Designing a nanobody against UPF0102 protein DCR49_06690

The target is UPF0102 protein DCR49_06690 from Delongbacteria bacterium, or possibly one domain of it: MVTSKTDNKKTGNMGEDIAAQFLEDKGFRIIQRNFRYSTFGEIDIIAKQNEYLVFIEVKTYKTEEFGEPFLLVNRKKQEKIRKLAQIFMLQKKITDIDCRFDVIGIKIGKGDLGNLINHIDNAF

The starting binder is a nanobody, numbered sequentially along its chain: EVQLQASGGGFVQPGGSLRLSCAASGSLLSLVAVGWFRQAPGKEREFVSAILGIGDDTSYYADSVKGRFTISRDNSKNTVYLQMNSLRAEDTATYYCAPPIRFRSRRDKDYWGQGTQVTVSS

All structures and binding effects described here are predicted by computation, and none has been measured.

1. What happens when the binder takes the swaps L52Y/R107N, in CDR2 and CDR3? The mutant underperforms the starting sequence in silico. It adds an aromatic ring and removes a positive charge, but neither version can be placed reliably on the target, so contacts cannot explain the result. The start remains the working design.

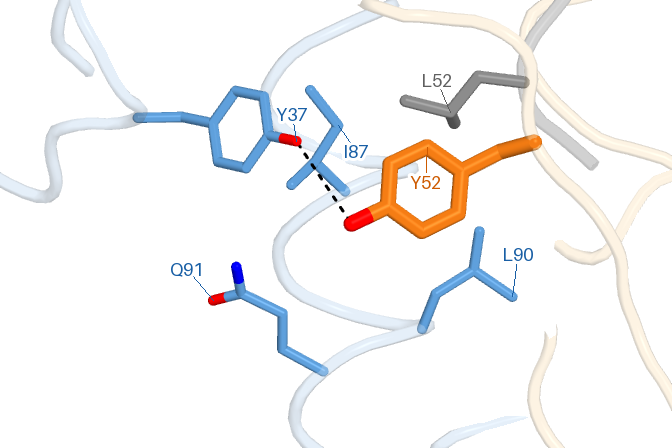
The binder's L52Y near target Y37, I87, L90 and Q91, with the old side chain gray, the new one orange and target residues blue. These views use one predicted model apiece and draw its polar contacts as dashes; the text goes by what most predictions agree on, which may be fewer bonds.

2. How does A50V/F103Y compare? It gives a predicted loss. Valine adds branched bulk in CDR2, and tyrosine puts a hydroxyl on the CDR3 ring. The binding position stays uncertain, leaving no basis for blaming one swap over the other.

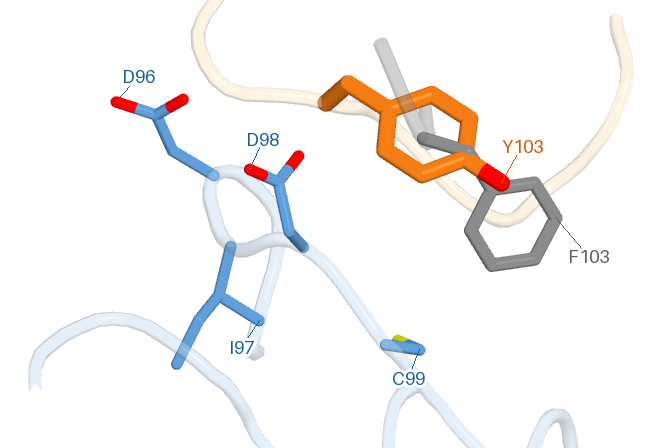
F103Y near target D96, I97, D98 and C99, with the old binder laid onto the new pose.

3. What about changing two CDR3 neighbors, with R102Y/F103T? The predicted effect is negative. The loop loses a positive charge, and its aromatic ring in effect moves back one position. There is no dependable model of the complex to show which change matters.

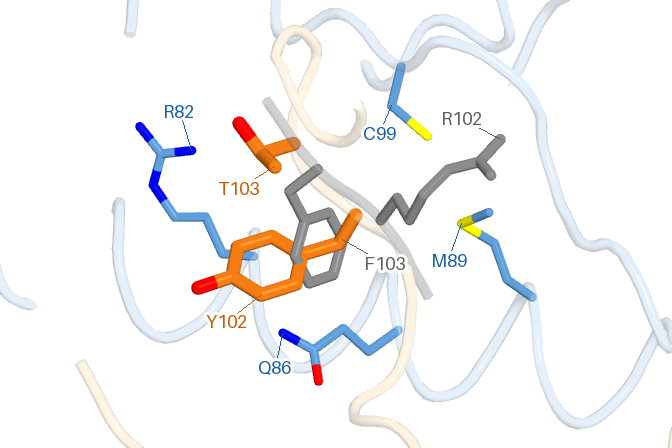
R102Y/F103T near target R82, Q86, M89 and C99, with the old binder laid onto the new pose.

4. How do the two earlier tyrosines fare together, as L52Y/F103Y? This mutant underperforms in silico, again without a settled position on the target. Each swap has now appeared in two unfavorable pairs, though neither has been tested alone.

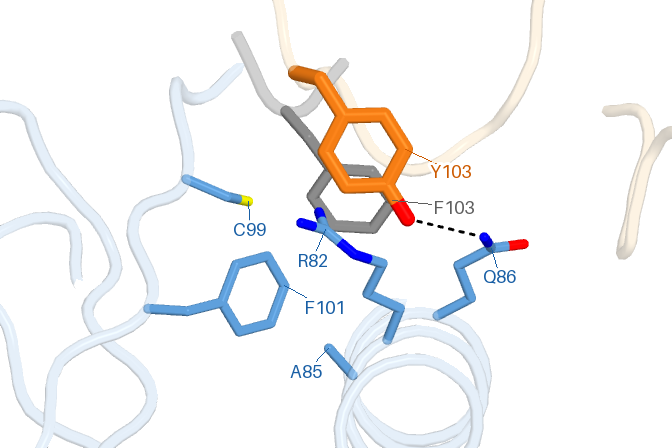
F103Y beside target R82, A85, Q86, C99 and F101.

5. What follows from A33M/L52W, in CDR1 and CDR2? The result is a predicted loss. Both swaps enlarge a hydrophobic side chain, which tends to help only where there is room to fill. The placement is too uncertain to tell whether crowding is the cause.

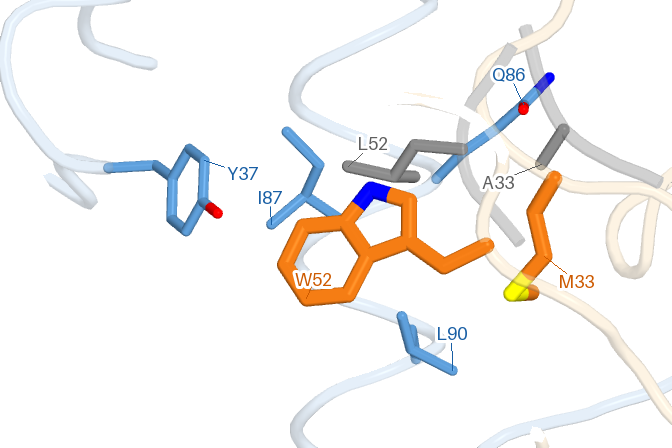
A33M/L52W near target Y37, Q86, I87 and L90.

6. And if CDR3 takes P100N/I101T? The predicted effect is negative. Asparagine releases the backbone constraint of proline, and threonine replaces a hydrophobic side chain with a smaller, polar one. No trustworthy contacts emerge to account for the outcome.

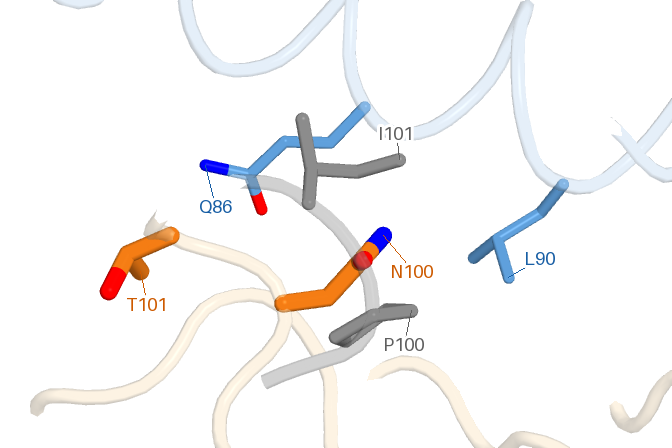
P100N/I101T near target Q86 and L90, with the old binder laid onto the new pose.

7. What does F103S/S105G do in the same loop? The prediction is essentially unchanged. Removing the ring and adding a flexible glycine carries no clear net cost, but the binder still finds no definite position. The starting sequence stays as the working design.

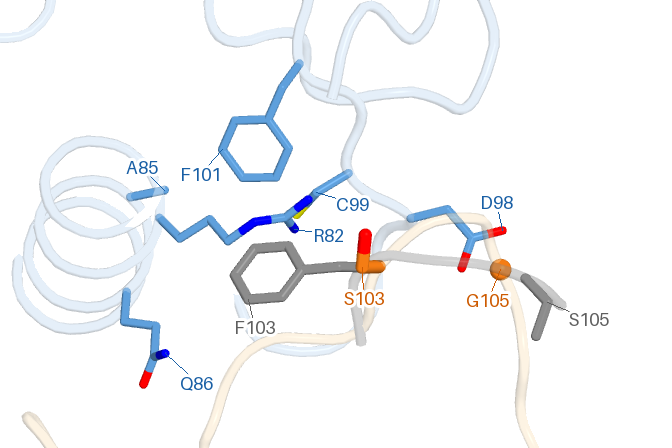
F103S/S105G near target R82, A85, Q86, D98, C99 and F101.

8. How does I54W/F103I perform? It underperforms in silico. CDR2 gains a bulky aromatic side chain while CDR3 trades one for a branched aliphatic chain. Both sites remain hydrophobic, and the way the binder meets the target remains unresolved.

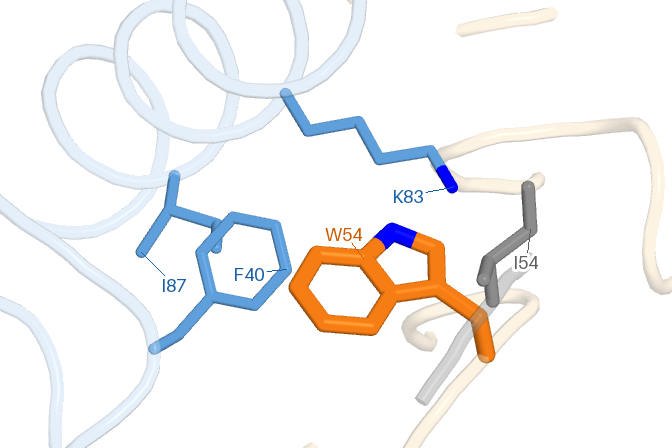
I54W beside target F40, K83 and I87.

9. What is the effect of D56N/R106M? The predicted effect is about neutral, and the mutant is not kept. One negative charge leaves CDR2 and one positive charge leaves CDR3, preserving the net charge. No reliable contacts can be assigned before or after.

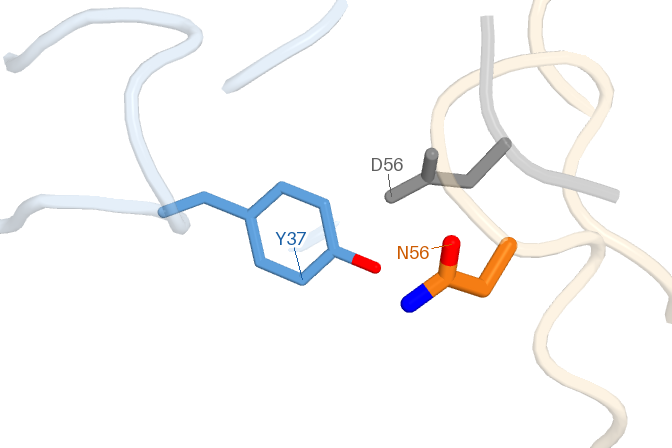
D56N beside target Y37.

10. What happens with I54L/F103Q, in CDR2 and CDR3? The mutant outperforms the start in silico and becomes the working design. For the first time, the binder takes a credible position. Its L54 just brushes K83 on a target helix. Its Q103 hydrogen-bonds to the target's R82 and to the backbone of F124, while resting against the target's F101.

A glutamine amide can both donate and accept hydrogen bonds, which phenylalanine's ring cannot match. Its reach and shape may matter too, since mutants with polar serine, threonine or tyrosine here brought no gain. All of these came with a second swap, however, so the credit belongs to I54L/F103Q as a pair.

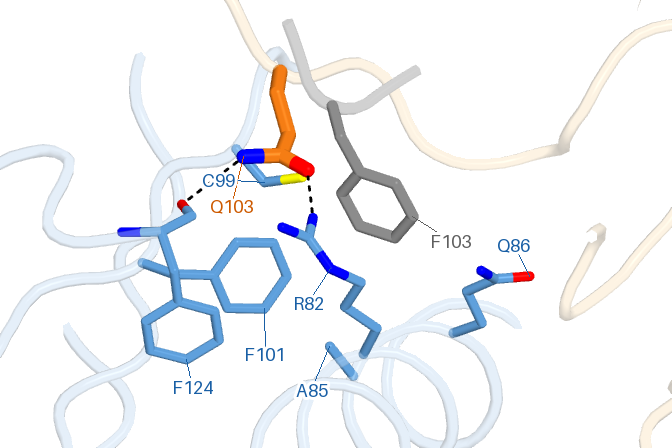
F103Q among target R82, A85, Q86, C99, F101 and F124.

11. How does this design respond to the conservative swaps V32L/R102K? The modelled interface deteriorates, and the binder's position becomes uncertain again. In the working design, V32 of CDR1 lies against the target's K83 and Q86. R102 of CDR3 forms salt bridges with D96 and D98 in a target loop, and its backbone pairs with that of target C99. Lysine keeps the charge but lacks arginine's broad guanidinium group, which may be needed to span the aspartates. The larger leucine could also fit poorly against the helix.

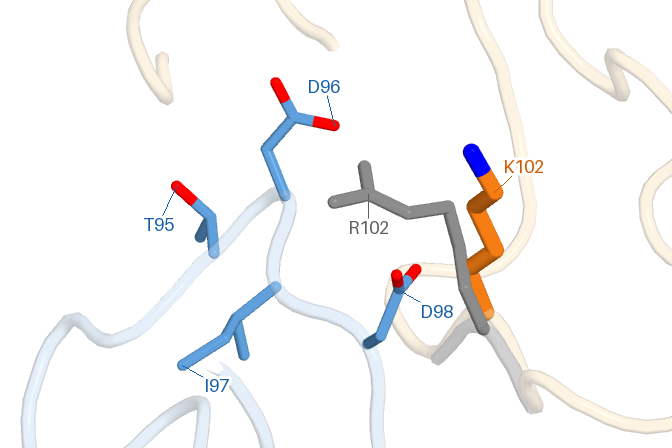
R102K beside target T95, D96, I97 and D98.

12. What about G53M/R107D? This is a predicted loss, with no dependable placement for the mutant. The binder's G53, in CDR2, had hydrogen-bonded through its backbone to target K83. Glycine permits close approaches and unusual backbone angles that a side chain might disrupt. The binder's R107 had no lasting contact, although reversing its charge could still affect CDR3 or its attraction to the target.

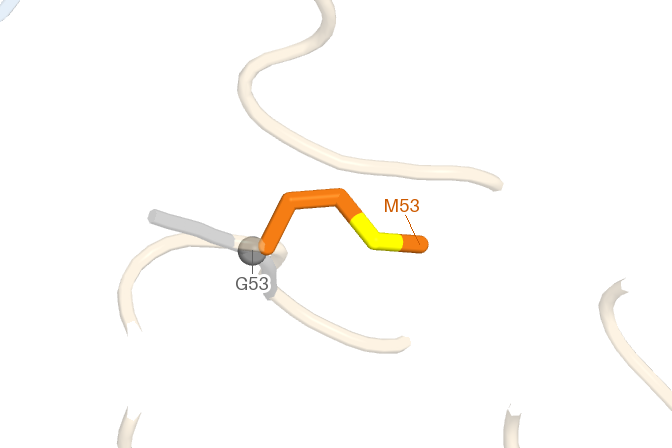
G53M, with the mutant laid onto the earlier design's pose and no target residue close enough to be drawn.

13. What comes of Q103I/R104W in CDR3? The mutant underperforms in silico and loses its defined position. Isoleucine cannot make the side-chain hydrogen bonds that Q103 offered the target's R82 and F124. The binder's R104 had both hydrogen-bonded to and leaned on Y52 in a target strand, and tryptophan is more rigid and uncharged. This stretch of the loop seems to suit long, polar side chains, though either swap could be responsible.

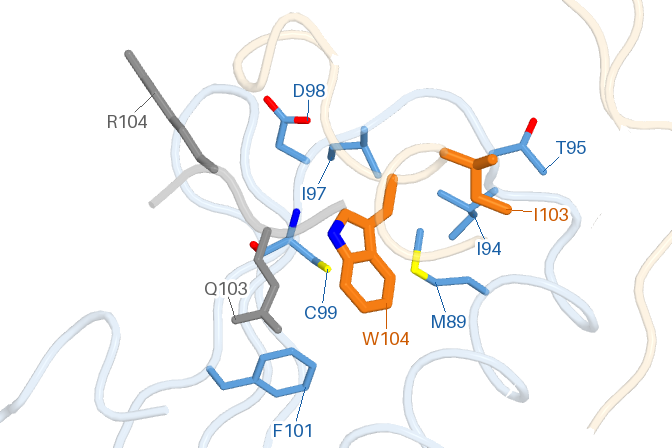
Q103I/R104W near target M89, I94, T95, I97, D98, C99 and F101, with the mutant laid onto the earlier design's pose.

14. How does A50P/S105A fare? The predicted effect is negative, and the complex is no longer well defined. Before the swaps, the binder's A50 sits against target L90 and its S105 against target N122. Proline removes a backbone hydrogen-bond donor and may distort the start of CDR2, while alanine removes a hydroxyl next to a polar partner. Their effects cannot be separated.

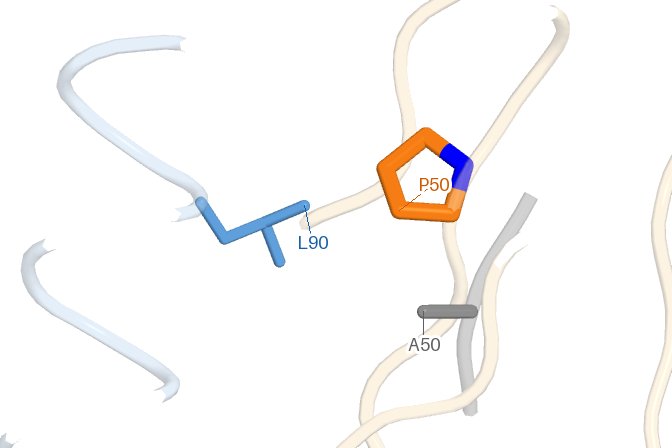
A50P beside target L90.

15. What does CDR3 make of P100Y/K109Y? The modelled interface improves, and this mutant becomes the working design. Where P100 only grazed the target's Q86, Y100 lies against M89 and L90 of the helix and T95 of the following loop. A broad ring plausibly covers this largely hydrophobic patch better than proline or the asparagine tried earlier. Binder position 109 makes no steady contact as lysine or tyrosine, though an indirect contribution remains possible.

Other contacts shift as well. The binder's A33 now touches target Q86 and hydrogen-bonds to it through its own backbone, and R102 meets target I97. Meanwhile, binder V32 leaves K83 and Q86, and binder F47 leaves L90.

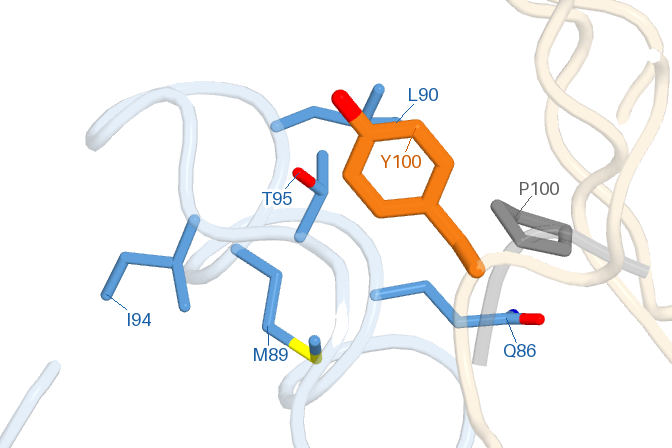
P100Y among target Q86, M89, L90, I94 and T95.

16. What happens on adding T58I/I101M? The result is a large predicted gain, and both swaps join the working design. In CDR2, T58 had no consistent partner, whereas I58 rests its hydrophobic side chain on the target's Y37. In CDR3, M101 keeps the contacts of I101 with target Q86, C99 and F101, but exchanges A85 for M89. Unbranched and flexible, methionine may fit between helix and strand better than isoleucine or the earlier threonine.

The binder also gains backbone hydrogen bonds from S30 and G53 to target K83, and from L31 to target Q86, while R102 loses touch with I97. This suggests that CDR1 and CDR2 settle more snugly against the helix, and neither swap can claim the gain alone.

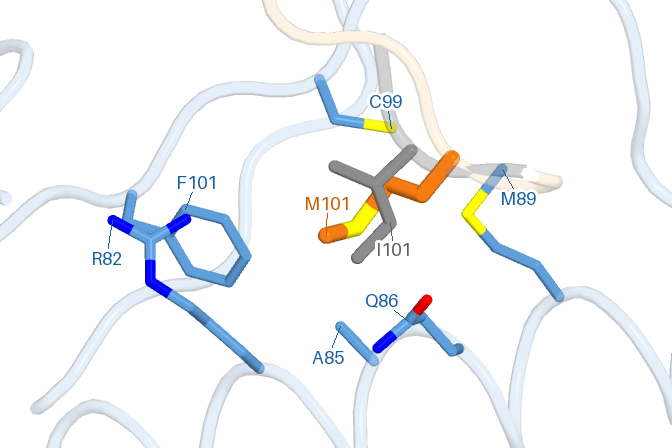
I101M among target R82, A85, Q86, M89, C99 and F101.

17. How does G53A/I58Y, within CDR2, compare? It gives a predicted loss and is not kept. The backbone hydrogen bond from binder G53 to target K83 gives way to a faint touch by A53. Y58 abandons the target's Y37 and only skims L90. The binder's F47, L52 and Y60 pick up contacts with target T95, L90 and K93 respectively, but Y100 loses its hydrogen bond to the backbone of M89. The binder appears to shift, perhaps because position 53 tolerates side chains poorly, as the methionine mutant also suggested, or because tyrosine is too bulky at 58.

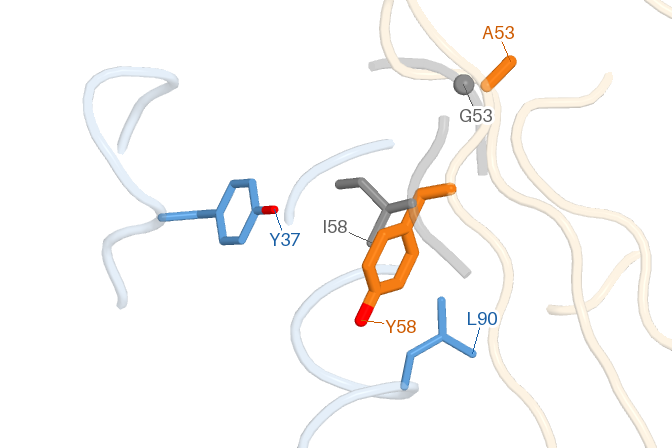
G53A/I58Y near target Y37 and L90.

The best design overall is mutant 16, which carries I54L/T58I/P100Y/I101M/F103Q/K109Y: EVQLQASGGGFVQPGGSLRLSCAASGSLLSLVAVGWFRQAPGKEREFVSAILGLGDDISYYADSVKGRFTISRDNSKNTVYLQMNSLRAEDTATYYCAPYMRQRSRRDYDYWGQGTQVTVSS

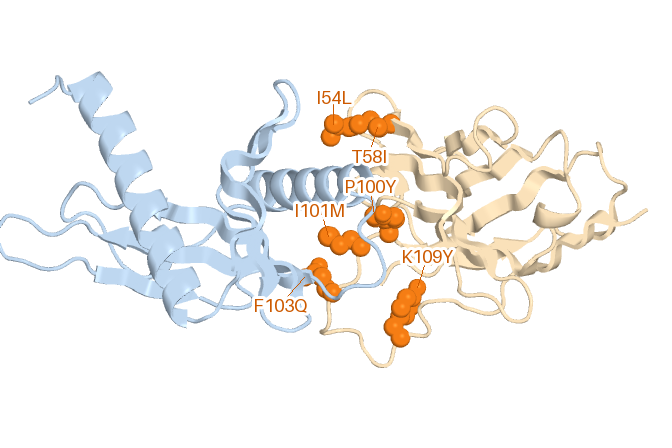
The whole final complex, with the target pale blue, the binder pale orange and the side chains that differ from the start as orange spheres.

This design far outperforms the start in silico, although its modelled interface is only moderately certain. Because the swaps came in pairs, the preferences at single positions are inferences.

The predictions favor a binder that covers the target helix from E79 to L90 and reaches the strands and loops beside it. CDR3 carries much of this interface. It favors a tyrosine at 100, covering target M89, L90 and T95 and hydrogen-bonding to the backbones of M89 and I94, and a flexible hydrophobic methionine at 101, against Q86, M89, C99 and F101. Long polar side chains follow: arginine at 102 for the target's D96 and D98, glutamine at 103 for R82, and arginine at 104 for Y52 and D98.

In CDR2, the predictions favor medium-sized aliphatic side chains, with L52 against target I87, L54 against Y37, F40, K83 and I87, and I58 against Y37. The binder's backbone at S30, L31, A33 and G53 should stay close enough to hydrogen-bond with target K83 and Q86. Framework aromatics F37 and Y60 add contacts with the target's T95 and L90.

The predictions argue against aromatic rings at binder positions 52, 54 and 58, any side chain at 53, proline at 50, replacing the arginine at 102, even with lysine, and making 103 and 104 hydrophobic.